The target was an HPt domain-containing protein from Heliobacterium.

Target sequence: MGYSIEEAAAALTLAPEDLQDIFEAFFAEAAETLERCEPAIRNGDFAMLGELVHDLKGSASNLRMEQVRELAYQLELAAKEGNMEKIQTDFSKLSLEVVRLKEQIQRYYE

Starting minibinder sequence: GLSLRQLRRRREFLRKMIEKLEERLRELERSGGEESEEEARRLRIMLAALEYAYRQAEREIEEAERRERAAQ

Co-folded model of the target and the binder:
Amino acid sequence: MGYSIEEAAAALTLAPEDLQDIFEAFFAEAAETLERCEPAIRNGDFAMLGELVHDLKGSASNLRMEQVRELAYQLELAAKEGNMEKIQTDFSKLSLEVVRLKEQIQRYYE
Amino acid sequence: GLSLRQLRRRREFLRKMIEKLEERLRELERSGGEESEEEARRLRIMLAALEYAYRQAEREIEEAERRERAAQ
């Protein structure tokens, strides 16, 4: 099931308009985190990768972004395993979901 | 560890959430009623967790700033 801004706002006891600038802060944080994941993957720095995606997982959880949280969790597990093929696949999935969600949320507030 | 810029972004994200939830909590406390009291209790739990995370981010920022000053 897809992300519902109205359901997330209700779960946080807020109105959707209360979330708009919070979403902006989230996506600014997410973009920087994902940018740092790229060199961590290239350098094989799986400890740093795990720390970065753990942080993103926490922020997504606060906004009830369950798909982002789950994909960040899967990438965190792949980092702990040191499985480069799984890391590259899961990073691609996470990155695409963040873009998709950002576009969905931008359209909601247009 | 996280960069200073990332830590500041996390702190700002948490600050925005805390501000909105605190405003909502004040509204619920003025309203009264059984449903409002239940929501307020849930909100206080969420705020406690966010405030803890915010204080952690502040400590990490202070530590990172000390490292940067020492390197100058």

All structures and binding effects described here were computed, and only experiments could confirm them.

## Mutant 1: R10->S

The mutation R10->S, in the binder's first helix, was predicted to weaken binding greatly. Arginine had formed a salt bridge with target D55, whereas the serine mutant could not be placed reliably on the target. Serine was probably too short to reach this acidic patch. The starting design remained the running best.

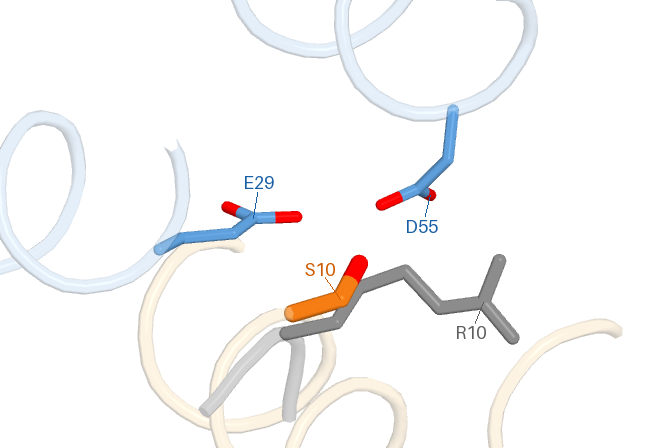
R10->S near target E29 and D55, with the old side chain in gray, the new one in orange and target residues in blue. The close-ups each come from a single predicted structure, whose polar contacts are dashed; the text goes by what most predictions agree on, which may be fewer bonds.

## Mutant 2: R10->H

At the same position, R10->H gave a better predicted binder and became the running best. Histidine gave up the salt bridge to target D55, but hydrogen-bonded to target E29 and S59 and rested against E29. These bonds, made by a compact ring with less freedom to move than arginine, may have outweighed the lost charge pair.

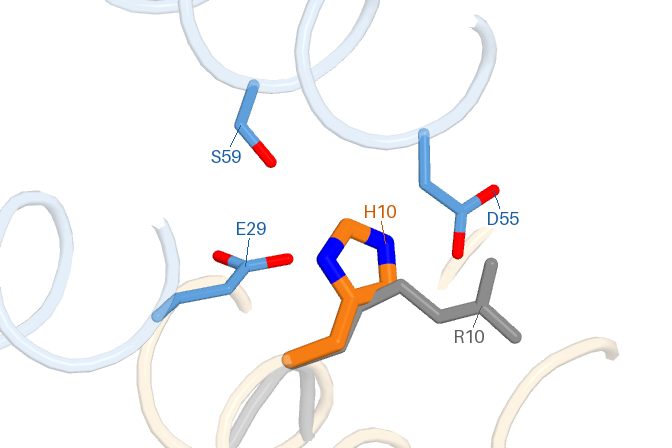
R10->H with target E29, D55 and S59.

## Mutant 3: K20->Y

K20->Y, further along the first helix, ranked far below the running best. Lysine had lain against target L14, D18 and I22, forming a salt bridge with D18. Tyrosine kept those neighbours and added a hydrogen bond to target D21, while binder E39 met target T13. The additions apparently could not offset the lost salt bridge or the cost of fitting a bulky ring.

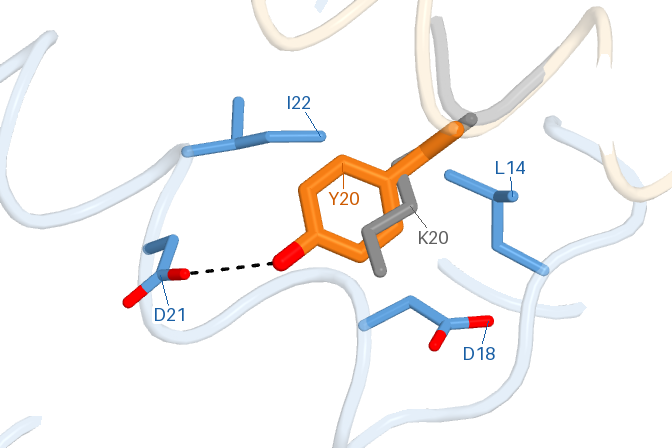
K20->Y beside target L14, D18, D21 and I22.

## Mutant 4: L2->W

The predicted effect of L2->W, in the binder's N-terminal loop, was strongly negative. Leucine had sat against target E51, L52 and D55, but tryptophan only grazed these residues and target R36. The large indole seemed unable to settle on this mostly charged surface, and the mutation was dropped.

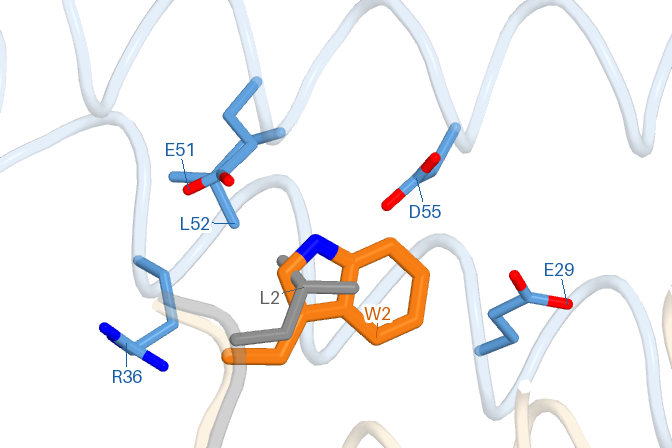
L2->W with target E29, R36, E51, L52 and D55.

## Mutant 5: L2->P

L2->P was superior by the score and joined H10 in the running best. Proline lost leucine's packing and only brushed target M48 and E51. Elsewhere, binder Q6 left target R36 and hydrogen-bonded to target T33, binder H10 gained contact with target D55, and binder R24 with target L14. Because proline restricts the backbone, the benefit may have come from the loop's shape and a small resettling of the helix.

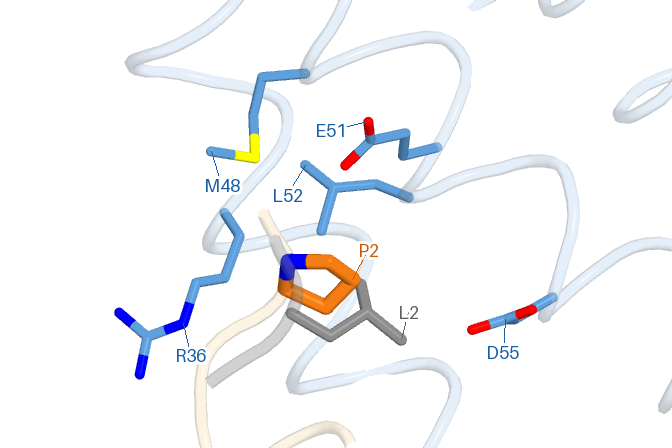
L2->P near target R36, M48, E51, L52 and D55.

## Mutant 6: R5->K

R5->K, early in the first helix, left predicted binding essentially unchanged and was not retained. Lysine reproduced both the packing and the salt bridge that arginine had made with target E32, suggesting that either cation suited this site. Binder M46, in the second helix, lost contact with target L12 at no evident cost.

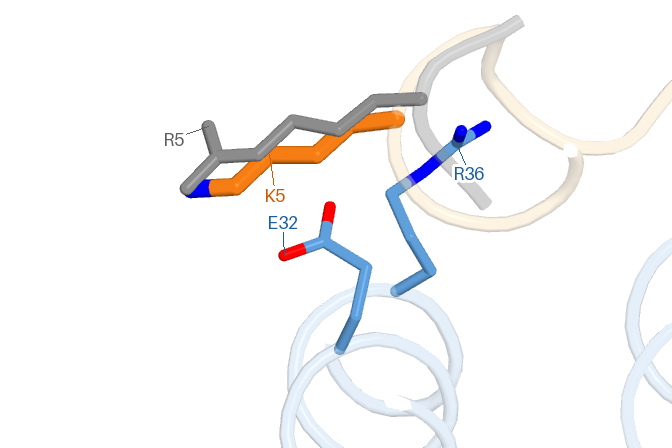
R5->K with target E32 and R36.

## Mutant 7: F13->G

F13->G, in the first helix, produced a much poorer predicted binder. The phenyl ring had nestled among target I22, A25, F26, S59, N62 and L63, and without it no dependable binding arrangement was found. Glycine would leave this largely hydrophobic pocket empty and might also loosen the helix.

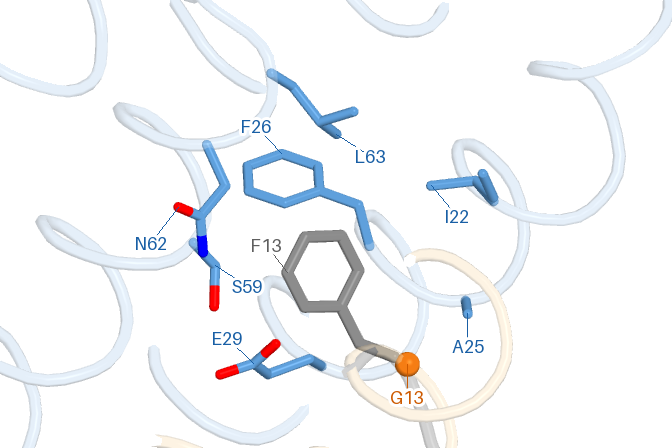
F13->G laid onto the earlier design's pose, among target I22, A25, F26, E29, S59, N62 and L63.

## Mutant 8: K20->A

The K20->A mutant ranked lower than the running best. Alanine still touched target L14 but no longer reached target I22 or D18, so the salt bridge disappeared. Binder R24 also parted from target L14. Together with the tyrosine result, this suggested a preference for a long, flexible chain that could cross the nonpolar residues and bring a positive charge near the acidic ones.

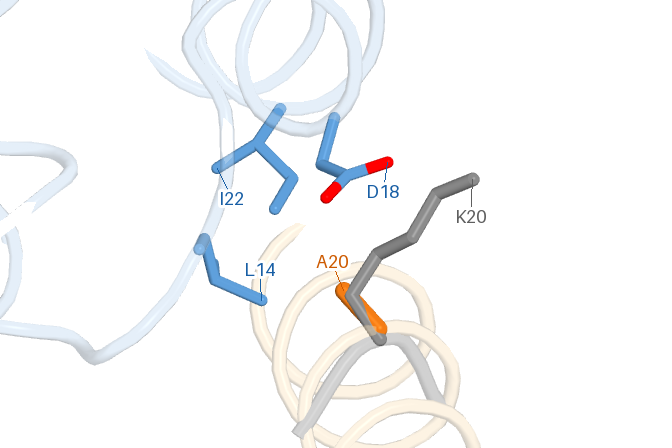
K20->A beside target L14, D18 and I22.

## Mutant 9: L21->A

L21->A, at the next position of the helix, was markedly inferior by the score. Leucine had covered target L12 and L14, whereas alanine scarcely reached L14. Binder R24 lost its contact with target T13, including a hydrogen bond to that residue's backbone. Farther away, binder R9 gained a salt bridge with target E32, and binder R5 approached the like-charged target R36. Leucine thus appeared both to bury nonpolar surface and to hold its end of the helix in place.

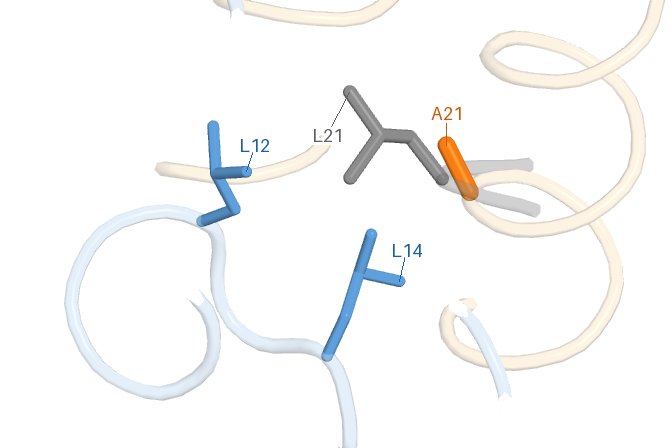
L21->A with target L12 and L14.

## Mutant 10: F13->S

For F13->S, the predicted effect was severely negative. As with glycine, the complex was too uncertain for new contacts to be assigned. A small hydroxyl is a poor substitute for a ring lying against target I22, F26 and L63. Since serine lacks glycine's unusual flexibility, the missing ring was the likeliest common cause of both results.

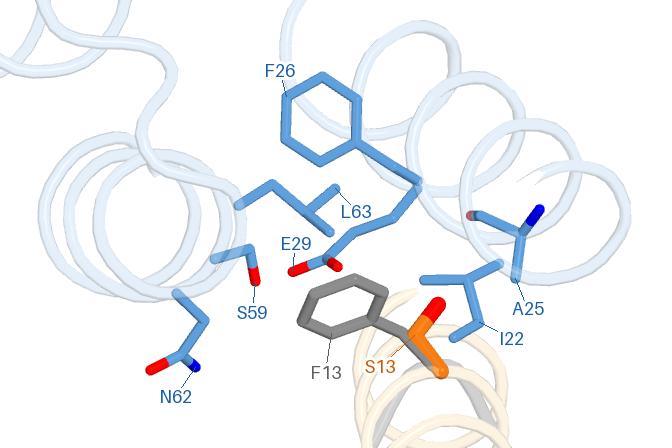
F13->S overlaid on the earlier design's pose, with target I22, A25, F26, E29, S59, N62 and L63.

## Mutant 11: S3->P

S3->P, in the N-terminal loop, was predicted to strengthen binding substantially, and the running best now carried P2, P3 and H10. Serine had touched target R36 and hydrogen-bonded to it. Proline lost the bond but stayed against R36 and also reached target M48. Its nonpolar ring suits a methionine neighbour, and consecutive prolines may have stiffened the loop in a shape that fitted the target.

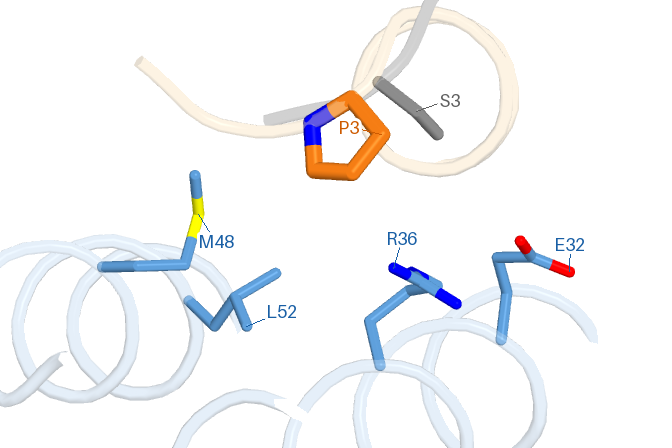
S3->P near target E32, R36, M48 and L52.

## Mutant 12: M17->L

M17->L, one helical turn beyond binder F13, ranked about level with the running best and was not adopted. Methionine had contacted target L12, I22, N62 and L63, of which leucine kept only I22. Binder R5 also moved near the positive charge of target R36. Both changes looked unfavorable, so the contacts did not explain the neutral result.

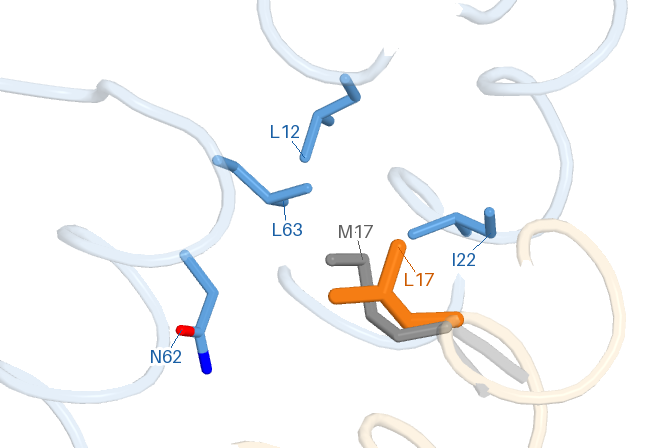
M17->L among target L12, I22, N62 and L63.

## Mutant 13: L7->F

L7->F, in the first helix, had no appreciable predicted effect, and leucine was kept. It had only skimmed target D55, and phenylalanine made similarly faint contact with target E51 and D55. The backbone of binder G1 gained a hydrogen bond to target R36, and binder P3 met target L52, without net benefit. Position 7 probably lay too near the rim for added bulk to matter.

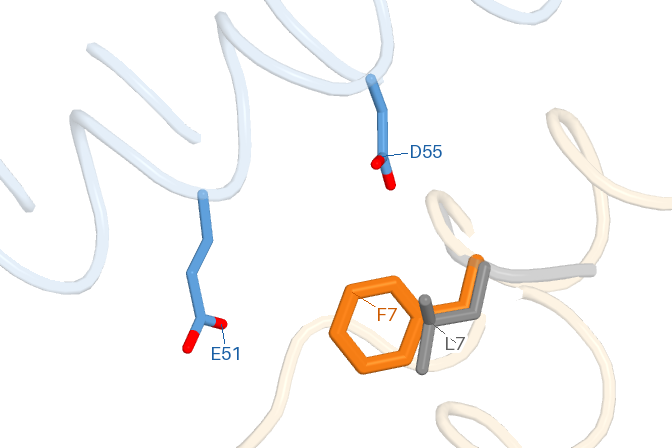
L7->F beside target E51 and D55.

## Mutant 14: H10->V

With H10->V, the design became a far poorer predicted binder. Histidine had hydrogen-bonded to target E29 and S59 and leaned on target E29 and D55, while the valine mutant yielded no trustworthy model of the complex. Valine's side chain cannot form hydrogen bonds. Taken with the serine and arginine results, this implied that the site needed both polarity and reach.

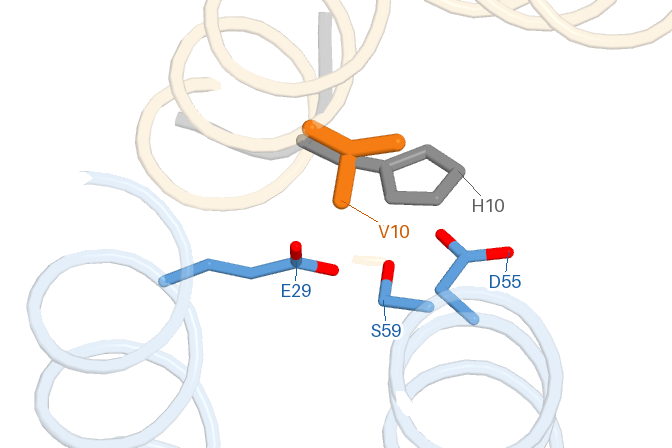
H10->V laid onto the earlier design's pose, with target E29, D55 and S59.

## Mutant 15: R5->K

R5->K, this time in the design containing P3, again scored on a par with the running best. Lysine preserved the contact and salt bridge with target E32, and nothing shifted elsewhere. The two basic residues still appeared interchangeable, and arginine stayed.

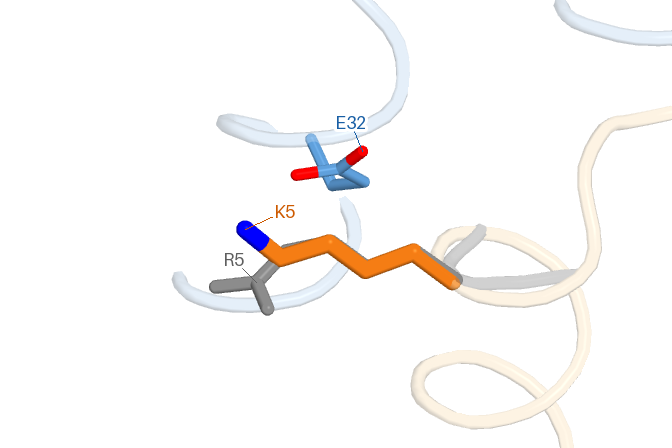
R5->K next to target E32.

## Mutant 16: P2->I

P2->I was predicted to weaken binding and was discarded. Both residues rested against target E51. Further along, binder K20 regained a salt bridge with target D18, while binder M17 lost contact with target L12. These mixed changes gave no clear explanation, but proline's advantage over leucine, tryptophan and isoleucine was consistent with a role in constraining the loop.

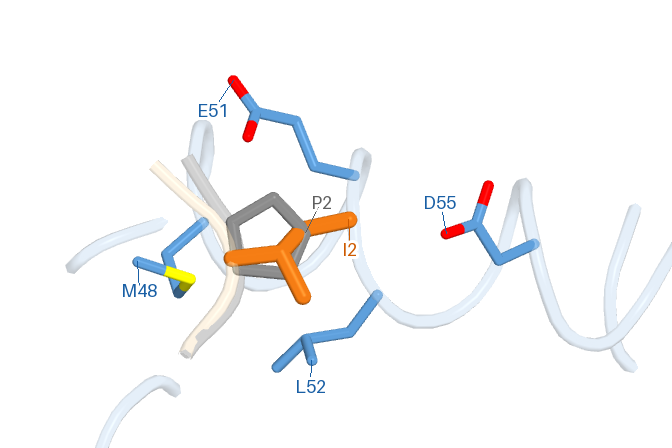
P2->I near target M48, E51, L52 and D55.

## Mutant 17: R5->V

R5->V ranked neither clearly higher nor lower and was not carried forward. Valine remained against target E32 but could not form arginine's salt bridge. That charge pair therefore seemed to contribute little, as is common when water competes for the charged groups.

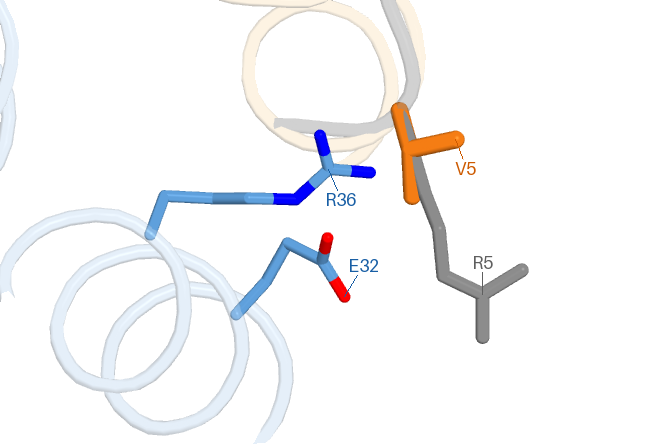
R5->V with target E32 and R36.

## The final design

The overall best was mutant 11, which combined L2->P, S3->P and R10->H. It ranked far above the starting design, and its interface was predicted with confidence.

Final sequence: GPPLRQLRRHREFLRKMIEKLEERLRELERSGGEESEEEARRLRIMLAALEYAYRQAEREIEEAERRERAAQ

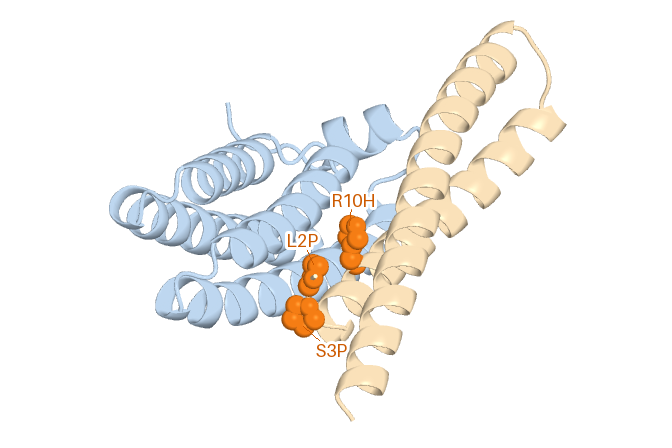
The whole final complex, with the target in pale blue, the binder in pale orange and the side chains changed by L2->P, S3->P and R10->H as orange spheres.

## What the predictions favored

The predictions favored a binder that laid one helix along the target, anchored by large hydrophobic side chains: F13 in the pocket around target I22, F26 and L63, and L21 over target L12 and L14. Binder position 10 called for a polar residue with enough reach, and histidine, bonding to target E29 and S59, did best. At binder position 20, a flexible lysine near target D18 and I22 was preferred. In the N-terminal loop, prolines at positions 2 and 3 were favored beside target R36, M48 and E51.

Binder positions 5, 7 and 17 tolerated the substitutions tried, without predicted gain. The changes to avoid, by these predictions, were small residues at 13 or 21, serine or valine at 10, alanine or tyrosine at 20, and tryptophan or isoleucine at 2.